# Nanobody substitutions against an ATP synthase delta/epsilon domain protein

The target is an ATP synthase F1 complex delta/epsilon subunit N-terminal domain-containing protein from the Patescibacteria group.

Target sequence: MAVQNTFHLVVASVGEKRFDGPAVSVTFPGTDGELTVLAHHEPFVTTLKAGTITIRGGEDGAKNIPIEGGVLEVSGNRAVVLL

Starting nanobody, numbered sequentially along the chain: QVQLQESGGGLVQPGGSLRLSCAASGRIPSNALMSWFRQAPGKEREFVAVASWVGGSTFYADSVQGRFTVSRDDAKNTVYLQMNSLKPEDTAVYYCAIINFPSEYSTEIYWGQGTQVTVSS

Predicted complex (target, then binder):
């Protein structure tokens, strides 16, 4: 497969994965403001506040995950949210 | 399946140091992420630090920057959190987590049971 312009997103808490799969874009409720991550985004870490993670680009359409807060780490064409 | 055992917690005076260990029951892949969190009584779990296993970027919460350091020992499959200049507000149960990526679209997350750190006179 040629480049799909996707990255690996995981959203998880202790004992539960809420999402684990490819994404084209994801919008997060960062504590410093709303932010959107695309494939190959440069590395960073930020905290998340209560709000909704919006995931786009899966075959199942957009997916919304409500959260109360957490941390987001982006690196290596991956985004990991630990709630 | 990987199991994690934290150790090294205890009672320490303000200004003191502790080194926490997180021993994994199996090999930690080179692309894994290692993270430390803490939770004080009655408060929500708080991010402390994250590092990639392969010597990539490390990131620390602002409250611990310059005082805490993550490191590892490949031979022992162990991750460390060196905590210096400890303050009463560092009192919490500390948890390690290891995030493995077996494939491009799959993730395995392992959590430790926690170790208590108490900073008090």
């Amino acid at each position: 497969m040629a480049v799909q312009n996707t990255f690996h997103l995981v959203v998880a808490s202790v004992g539960e994965k809420r999402f684990d799969g490819p994404a084209v874009s994801v919008t997060f409720p960062g504590t410093d403001g709303e932010l959107t991550v695309l494939a190959h985004h440069e590395p960073f870490v930020t905290t998340l506040k209560a709000g909704t993670i919006t995931i786009r680009g899966g075959e199942d359409g957009a997916k919304n995950i409500p959260i109360e807060g957490g941390v987001l780490e982006v690196s290596g064409n991956r985004a990991v949210v630990l709630l | 399946q990987v199991q994690l055992q934290e150790s090294g917690g205890g009672l320490v005076q303000p200004g003191g140091s502790l080194r926490l260990s997180c021993a994994a029951s199996g090999r930690i892949p080179s692309n894994a992420l290692m993270s430390w969190f803490r939770q004080a009584p009655g408060k929500e779990r708080e991010f402390v630090a994250v590092a990639s296993w392969v010597g990539g970027s490390t990131f620390y919460a602002d409250s611990v920057q310059g005082r805490f350091t993550v490191s590892r020992d490949d031979a022992k499959n162990t991750v460390y959190l060196q905590m210096n200049s400890l303050k009463p507000e560092d009192t919490a149960v500390y948890y390690c987590a290891i995030i493995n990526f077996p494939s491009e679209y799959s993730t395995e997350i392992y959590w430790g049971q926690g170790t208590q750190v108490t900073v008090s006179s």

All structures and binding effects are computed rather than measured.

## Phenylalanine 101 to serine, tyrosine 105 to threonine, isoleucine 109 to leucine

In the starting nanobody, the initial reference, CDR3 residue Phe101 rests on target Arg78 and Val80, Tyr105 meets target Pro22, and Ile109 grazes target Leu82 and nearby residues. This variant is predicted to bind less tightly than the reference. It has no reliable pose. Removing the aromatic rings may cost packing, but the substitutions cannot be separated.

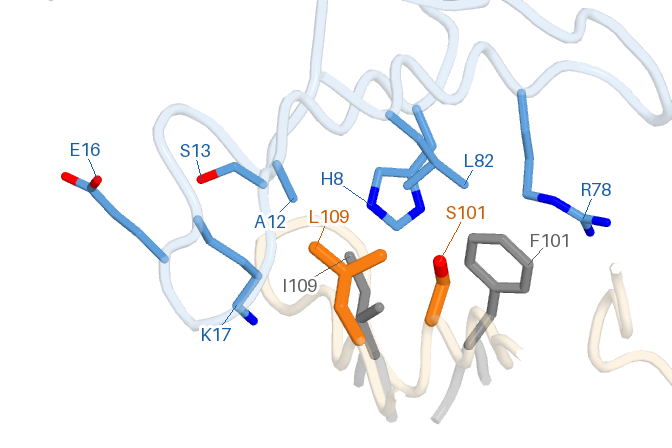
Phenylalanine 101 to serine and isoleucine 109 to leucine, overlaid on the reference pose near target Arg78 and Leu82, with old side chains gray, new ones orange and target residues blue. Each close-up shows one of several predicted models, with close polar atoms joined by dashes; some don't hold up in repeat predictions, and the text doesn't count them.

## Serine 57 to leucine, isoleucine 99 to valine, threonine 107 to serine

Binder Ser57 in CDR2 has no stable contact. In CDR3, Ile99 brushes target Leu82, while Thr107 touches target Val10 and hydrogen-bonds to His8, Lys17 and Asp20. For this variant, the predicted strength of binding grows, and it becomes the reference. Leu57 reaches target Phe44 and Val45, Val99 sits against target Val80 and Leu82, and Ser107 keeps the bonds to target Lys17 and Asp20. Added hydrophobic packing plausibly contributes.

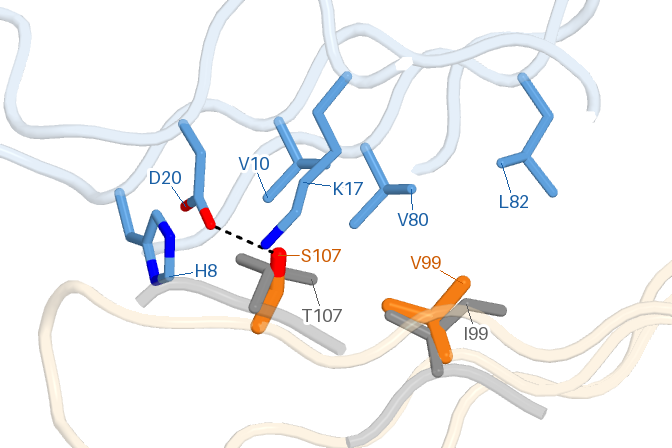
Threonine 107 to serine and isoleucine 99 to valine, with target Lys17, Asp20, Val80 and Leu82.

## Tyrosine 105 to phenylalanine

Binder Tyr105 now hydrogen-bonds to target Thr6 and lies against His8 and Pro22. As far as predicted binding goes, the substitution is roughly neutral, and the reference stands. Phe105 only skims target His8 and Asp20, suggesting that the tyrosine contacts contribute little.

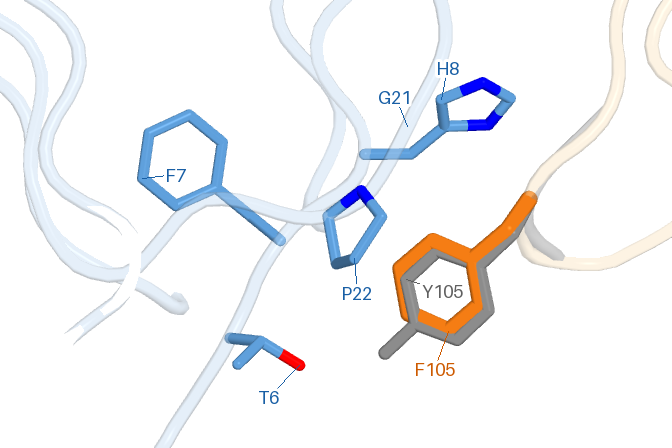
Tyrosine 105 to phenylalanine, with target Thr6, His8 and Pro22.

## Valine 50 to isoleucine, serine 107 to lysine

Binder Val50 in CDR2 touches target Val45, and Ser107 bonds to target Lys17 and Asp20. The modeled pair appears to impair binding severely and is dropped. No dependable pose emerges. Lysine could crowd the site or repel target Lys17, though isoleucine may also fit poorly.

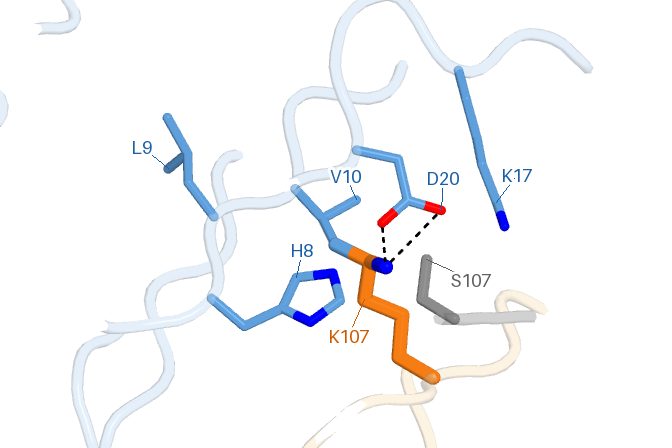
Serine 107 to lysine, with target His8, Lys17 and Asp20.

## Valine 99 to arginine, serine 107 to arginine

Binder Val99 contacts target Val80 and Leu82, while Ser107 retains its polar partners. This variant is expected to bind far less tightly than the reference, which stays. Its placement is uncertain. Long, charged side chains probably suit the hydrophobic patch, the serine site or both poorly.

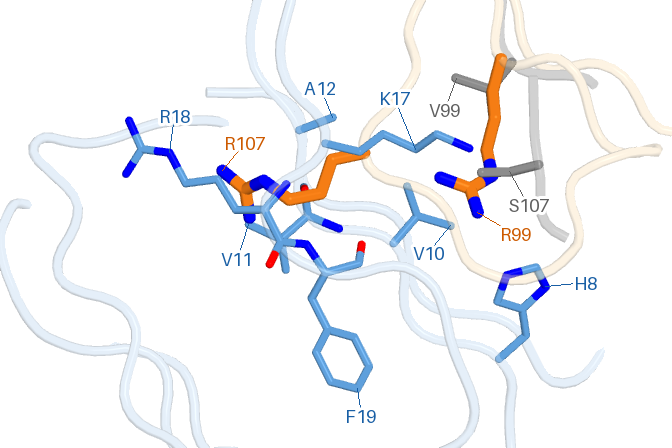
Serine 107 to arginine and valine 99 to arginine, overlaid on the reference pose near target Val10, Ala12 and Lys17.

## Tyrosine 105 to glutamate

Binder Tyr105 contacts target Thr6, His8 and Pro22. For the glutamate variant, the predicted strength of binding persists, and tyrosine is kept. Glu105 makes only glancing contact with target His8 and Asp20, so a ring seems dispensable here.

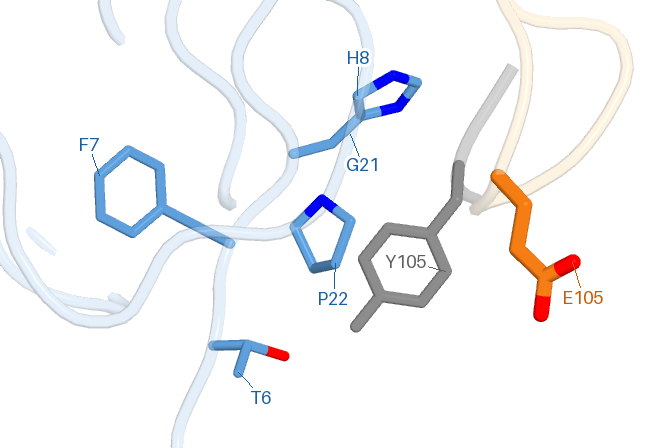
Tyrosine 105 to glutamate, with target Thr6, His8 and Pro22.

## Phenylalanine 59 to isoleucine, serine 103 to glycine, tyrosine 105 to asparagine

Binder Phe59 in CDR2 covers target Val45 and Thr46, Ser103 in CDR3 grazes target His8 and Arg78, and Tyr105 is placed as before. For predicted binding, the combination is detrimental and is not kept. Ile59 retains the same partners, Gly103 loses contact and Asn105 only brushes target His8. Despite new CDR2 contacts with target Glu73 and Pro43, a smaller side chain at 59 or a looser CDR3 may cost more.

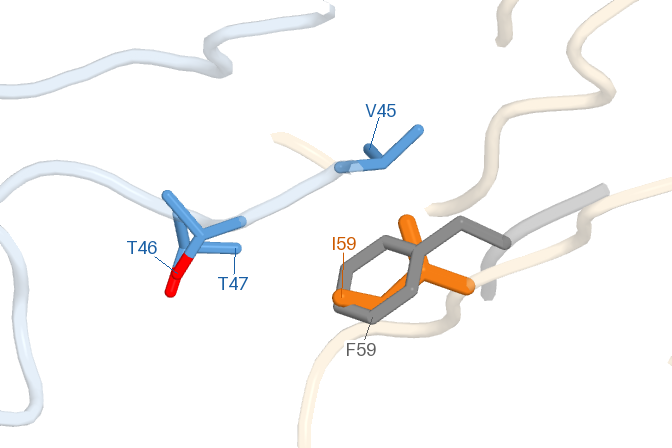
Phenylalanine 59 to isoleucine, with target Val45, Thr46 and Thr47.

## Tyrosine 105 to tryptophan

The reference still holds Tyr105 against target Thr6, His8 and Pro22. Modeling tryptophan here appears to leave binding essentially unaffected, so the reference is unchanged. Trp105 lies on target Phe7, His8 and Pro22, which again suggests a permissive position.

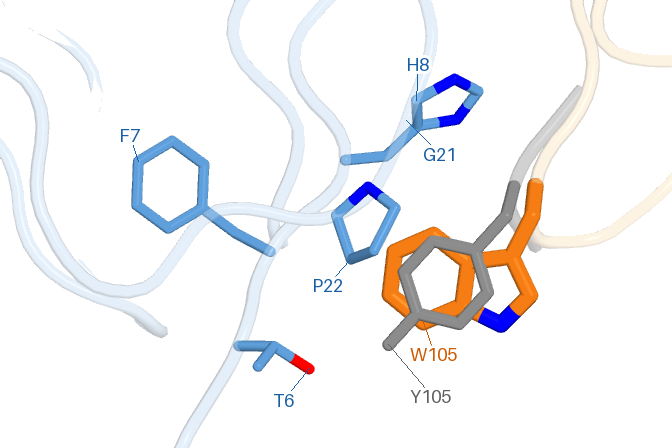
Tyrosine 105 to tryptophan, with target Phe7, His8 and Pro22.

## Tryptophan 53 to serine, phenylalanine 101 to tyrosine

Binder Trp53 in CDR2 has no lasting contact, and Phe101 rests on target Arg78 and Val80. The variant is predicted to bind more tightly than the reference and replaces it. Tyr101 preserves the ring's packing, and binder Ser52, Ser53 and Tyr101 all hydrogen-bond to target Glu73. Hydroxyl groups suit a carboxylate, and this network probably outweighs the contacts lost elsewhere, although neither substitution is tested alone.

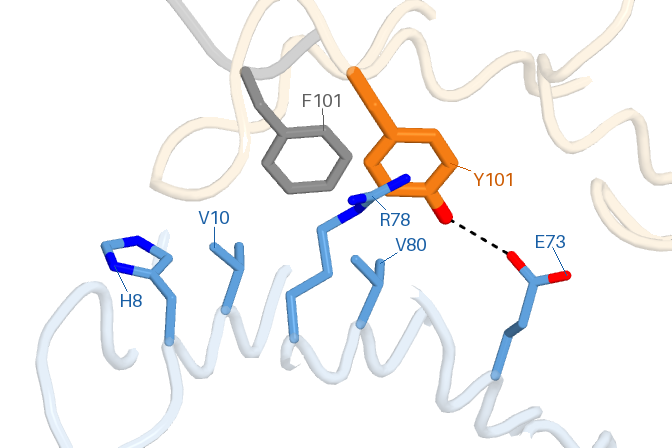
Phenylalanine 101 to tyrosine, with target Glu73, Arg78 and Val80.

## Valine 99 to aspartate

Binder Val99 sits against target Val80 and Leu82. For the aspartate variant, the computed strength of binding shrinks sharply, and valine stays. The complex cannot be placed with confidence. A carboxylate on this nonpolar patch would likely shed water without gaining a partner.

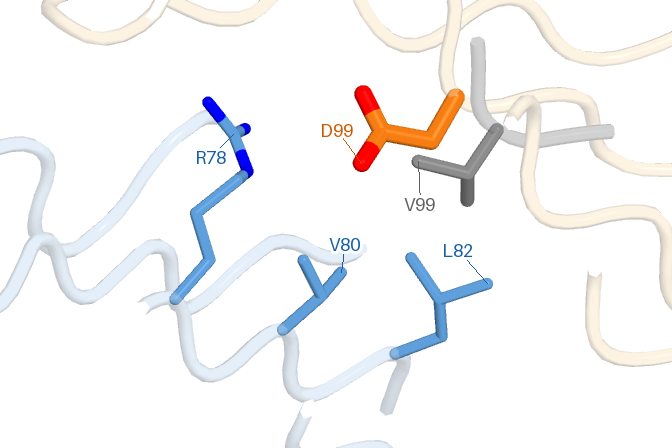
Valine 99 to aspartate, with target Arg78, Val80 and Leu82.

## Isoleucine 109 to leucine

Binder Ile109 now rests on target Leu82. As far as predicted binding goes, leucine is detrimental and is discarded. Leu109 touches target Ala12 and Leu82, but framework Phe37 and Trp111 lose contact with target Val71 and Leu82, respectively. The altered branching may disturb neighboring packing.

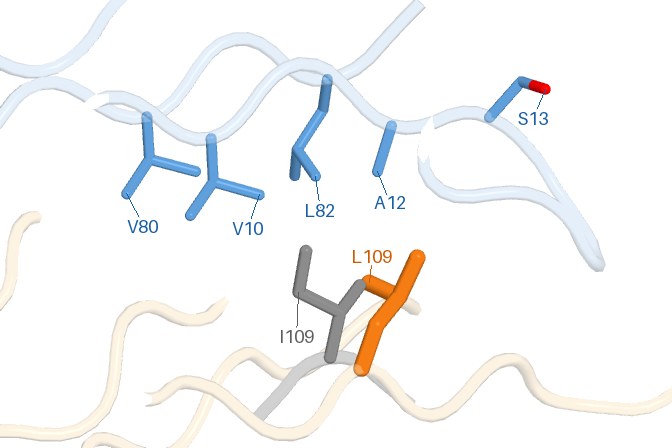
Isoleucine 109 to leucine, with target Ala12 and Leu82.

## Tyrosine 105 to glutamate, with Ser53 and Tyr101 present

In this reference, the backbone of binder Tyr105 hydrogen-bonds to target His8. Glutamate now appears to enhance modeled binding and is carried forward. Glu105 itself only skims target His8, Asn77 and Arg78. However, binder Glu104 gains a backbone bond with target Asn77, and binder Val50 and Ser52 gain packing, while Tyr101 leaves target Val80. The benefit is probably indirect and, given the earlier neutral result, dependent on context.

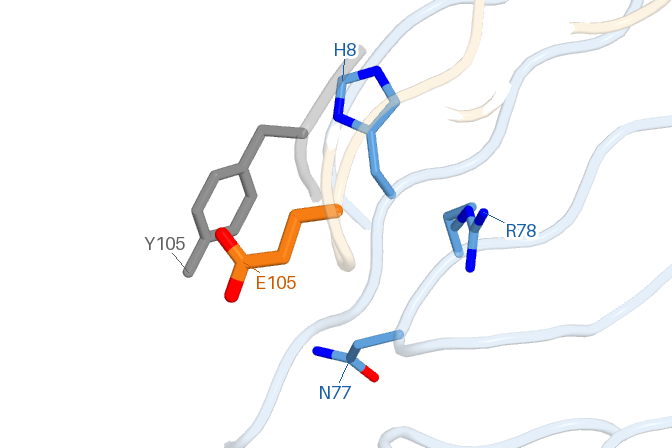
Tyrosine 105 to glutamate, with target His8, Asn77 and Arg78.

## Valine 99 to tyrosine, glutamate 105 to aspartate, isoleucine 109 to valine

Binder Val99 and Ile109 share target Val80 and Leu82, Ile109 also reaches target Val10, and Glu105 is peripheral. The variant is predicted to bind much less tightly than the reference and is set aside. Tyr99 shifts to target Val10 and Val80, Asp105 loses contact, and Val109 meets target Ala12 and Leu82. Binder Tyr101 no longer bonds to target Glu73, perhaps because the bulky ring at 99 displaces the loop.

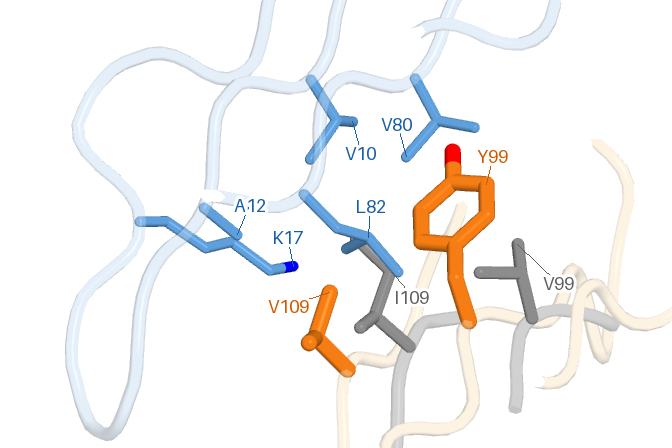
Isoleucine 109 to valine and valine 99 to tyrosine, with target Val10, Ala12, Val80 and Leu82.

## Serine 52 to methionine, tyrosine 101 to asparagine, serine 103 to tyrosine

Binder Ser52 and Tyr101 bond to target Glu73 and touch target Val45 and Arg78, respectively; Ser103 grazes that arginine. For this variant, the predicted strength of binding falls steeply, and the reference stands. No credible pose results. Loss of the hydroxyls around target Glu73 is a likely cause, though Tyr103 may contribute.

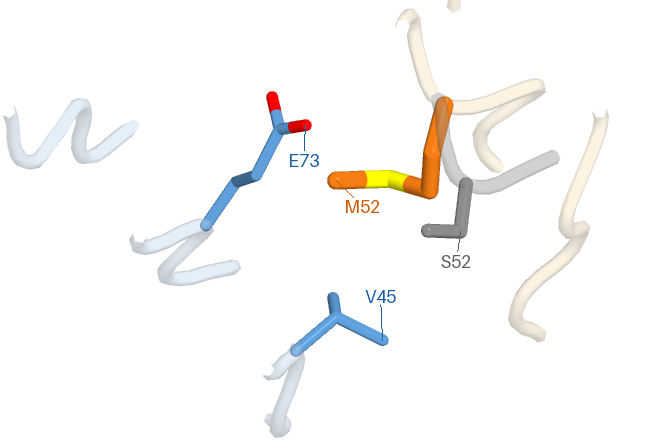
Serine 52 to methionine, with target Val45 and Glu73.

## Isoleucine 109 to valine

Binder Ile109 contacts target Val10, Val80 and Leu82. For predicted binding, valine is beneficial, and this variant becomes the reference. Val109 sits on target Ala12 and Leu82, binder Tyr101 regains target Val80, and binder Glu104 forms a salt bridge with target Arg78. The shorter branched side chain may let CDR3 settle. The earlier loss with Val109 therefore probably came from Tyr99, Asp105 or both.

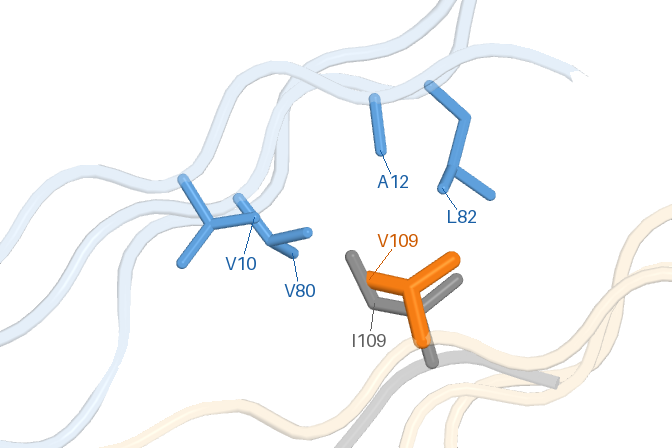
Isoleucine 109 to valine, with target Val10, Ala12, Val80 and Leu82.

## Methionine 34 to lysine, serine 103 to glutamine, serine 106 to arginine

Binder Met34 in CDR1 has no consistent contact, and Ser103 and Ser106 in CDR3 brush target Arg78. The modeled combination appears to impair binding greatly and is dropped. Direct contacts hardly change, but binder Glu104 loses its links to target Asn77 and Arg78, and Tyr101 leaves target Val80. This suggests a shifted loop.

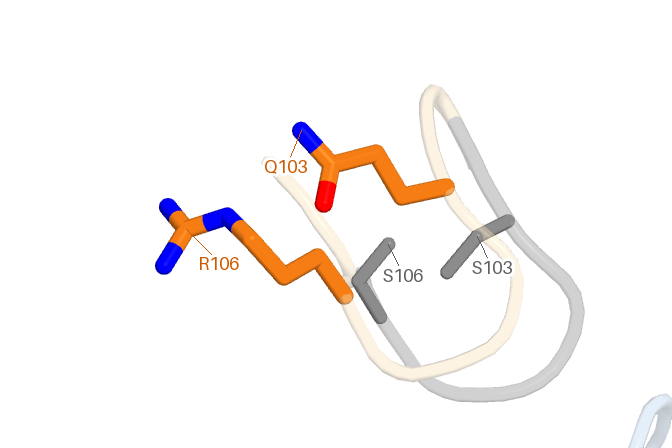
Serine 106 to arginine and serine 103 to glutamine, with no target residue close enough to be drawn.

## Serine 106 to arginine

Binder Ser106 lies at the edge of target Arg78. Taken alone, the arginine variant is expected to bind far less tightly than the reference, which is retained. Arg106 skims target His8 and Arg78, and binder Glu104 again loses its backbone bond and salt bridge. The added positive charge may repel target Arg78 or compete for that glutamate.

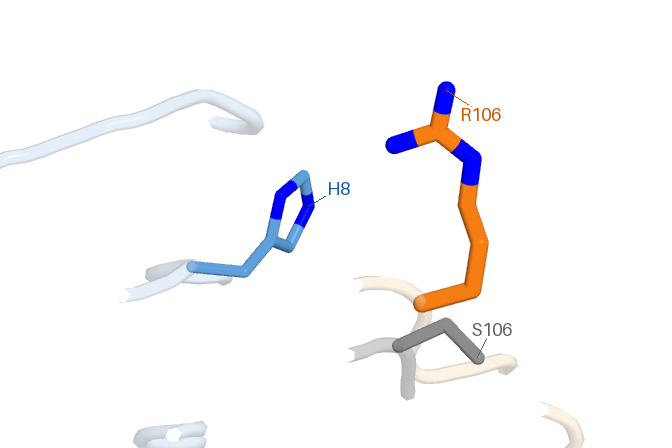
Serine 106 to arginine, with target His8.

## Serine 103 to glutamine

Binder Ser103 makes only slight contact with target Arg78. For the glutamine variant, the predicted strength of binding shrinks, so serine stays. Gln103 remains marginal. Binder Pro102 and Ser106 gain bonds to target Arg78 and His8, respectively, but these apparently fail to offset the loss of the Glu104 links and of framework Tyr95 contact with target Val14.

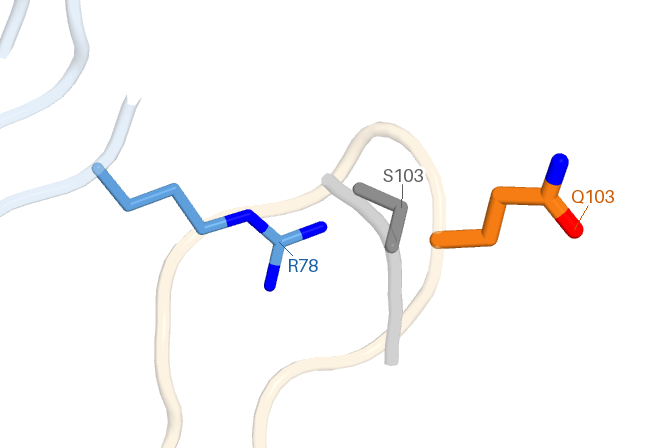
Serine 103 to glutamine, with target Arg78.

## Glycine 55 to arginine, serine 103 to glutamine, serine 106 to arginine

Binder Gly55 in CDR2 has no stable contact, while Ser103 and Ser106 graze target Arg78. As far as predicted binding goes, the combination is about neutral, and the reference stands. The Glu104 links disappear again, but the Gln103 backbone bonds to target Arg78, and binder Glu105 bonds to target Gly76 and Asn77. This alternative arrangement may compensate. Arg55 does not engage the target, so the contacts leave its role unexplained.

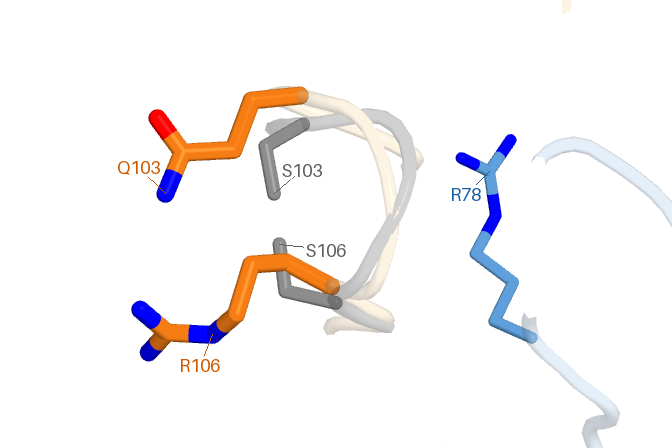
Serine 103 to glutamine and serine 106 to arginine, with target Arg78.

## Final design and target preferences

The best design carries Ser53, Leu57, Val99, Tyr101, Glu105, Ser107 and Val109. It is predicted to bind far better than the starting nanobody, with a confidently modeled interface.

Final sequence: QVQLQESGGGLVQPGGSLRLSCAASGRIPSNALMSWFRQAPGKEREFVAVASSVGGLTFYADSVQGRFTVSRDDAKNTVYLQMNSLKPEDTAVYYCAIVNYPSEESSEVYWGQGTQVTVSS

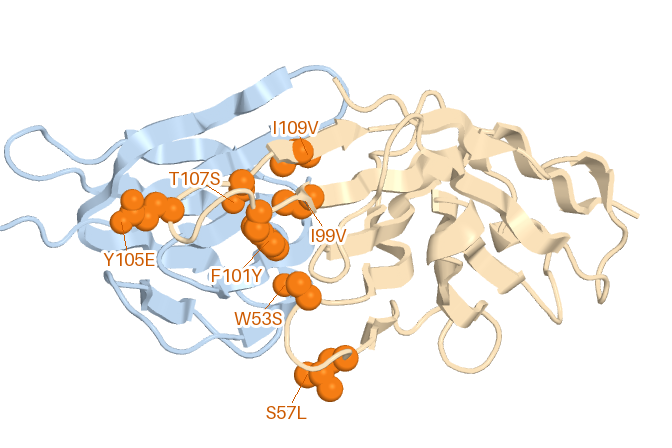
The final complex, with the target pale blue, the binder pale orange and side chains that differ from the start as orange spheres.

The predictions favor compact, branched hydrophobic residues at binder positions 99 and 109, facing target Ala12, Val80 and Leu82. Around them, binder Phe37, Phe47, Val50, Phe59, Tyr95 and Trp111 cover a largely nonpolar surface that includes target Val14, Val45 and Val71. Target Glu73 is best served by the hydroxyls of binder Ser52, Ser53 and Tyr101, whose ring also lies on target Arg78 and Val80.

Binder Glu104 pairs with target Arg78, and the predictions favor serines at 103 and 106 beside it. Position 105 tolerates varied side chains, with glutamate preferred in the later context. Leu57 and Ser107 are not among the final contacts, so their contribution is uncertain.

The predictions disfavor aspartate at 99, leucine at 109, and glutamine at 103 or arginine at 106 introduced alone. On the weaker evidence of combined substitutions, they also argue against bulky residues at 99, long basic residues at 107 and removal of the hydroxyls that face target Glu73.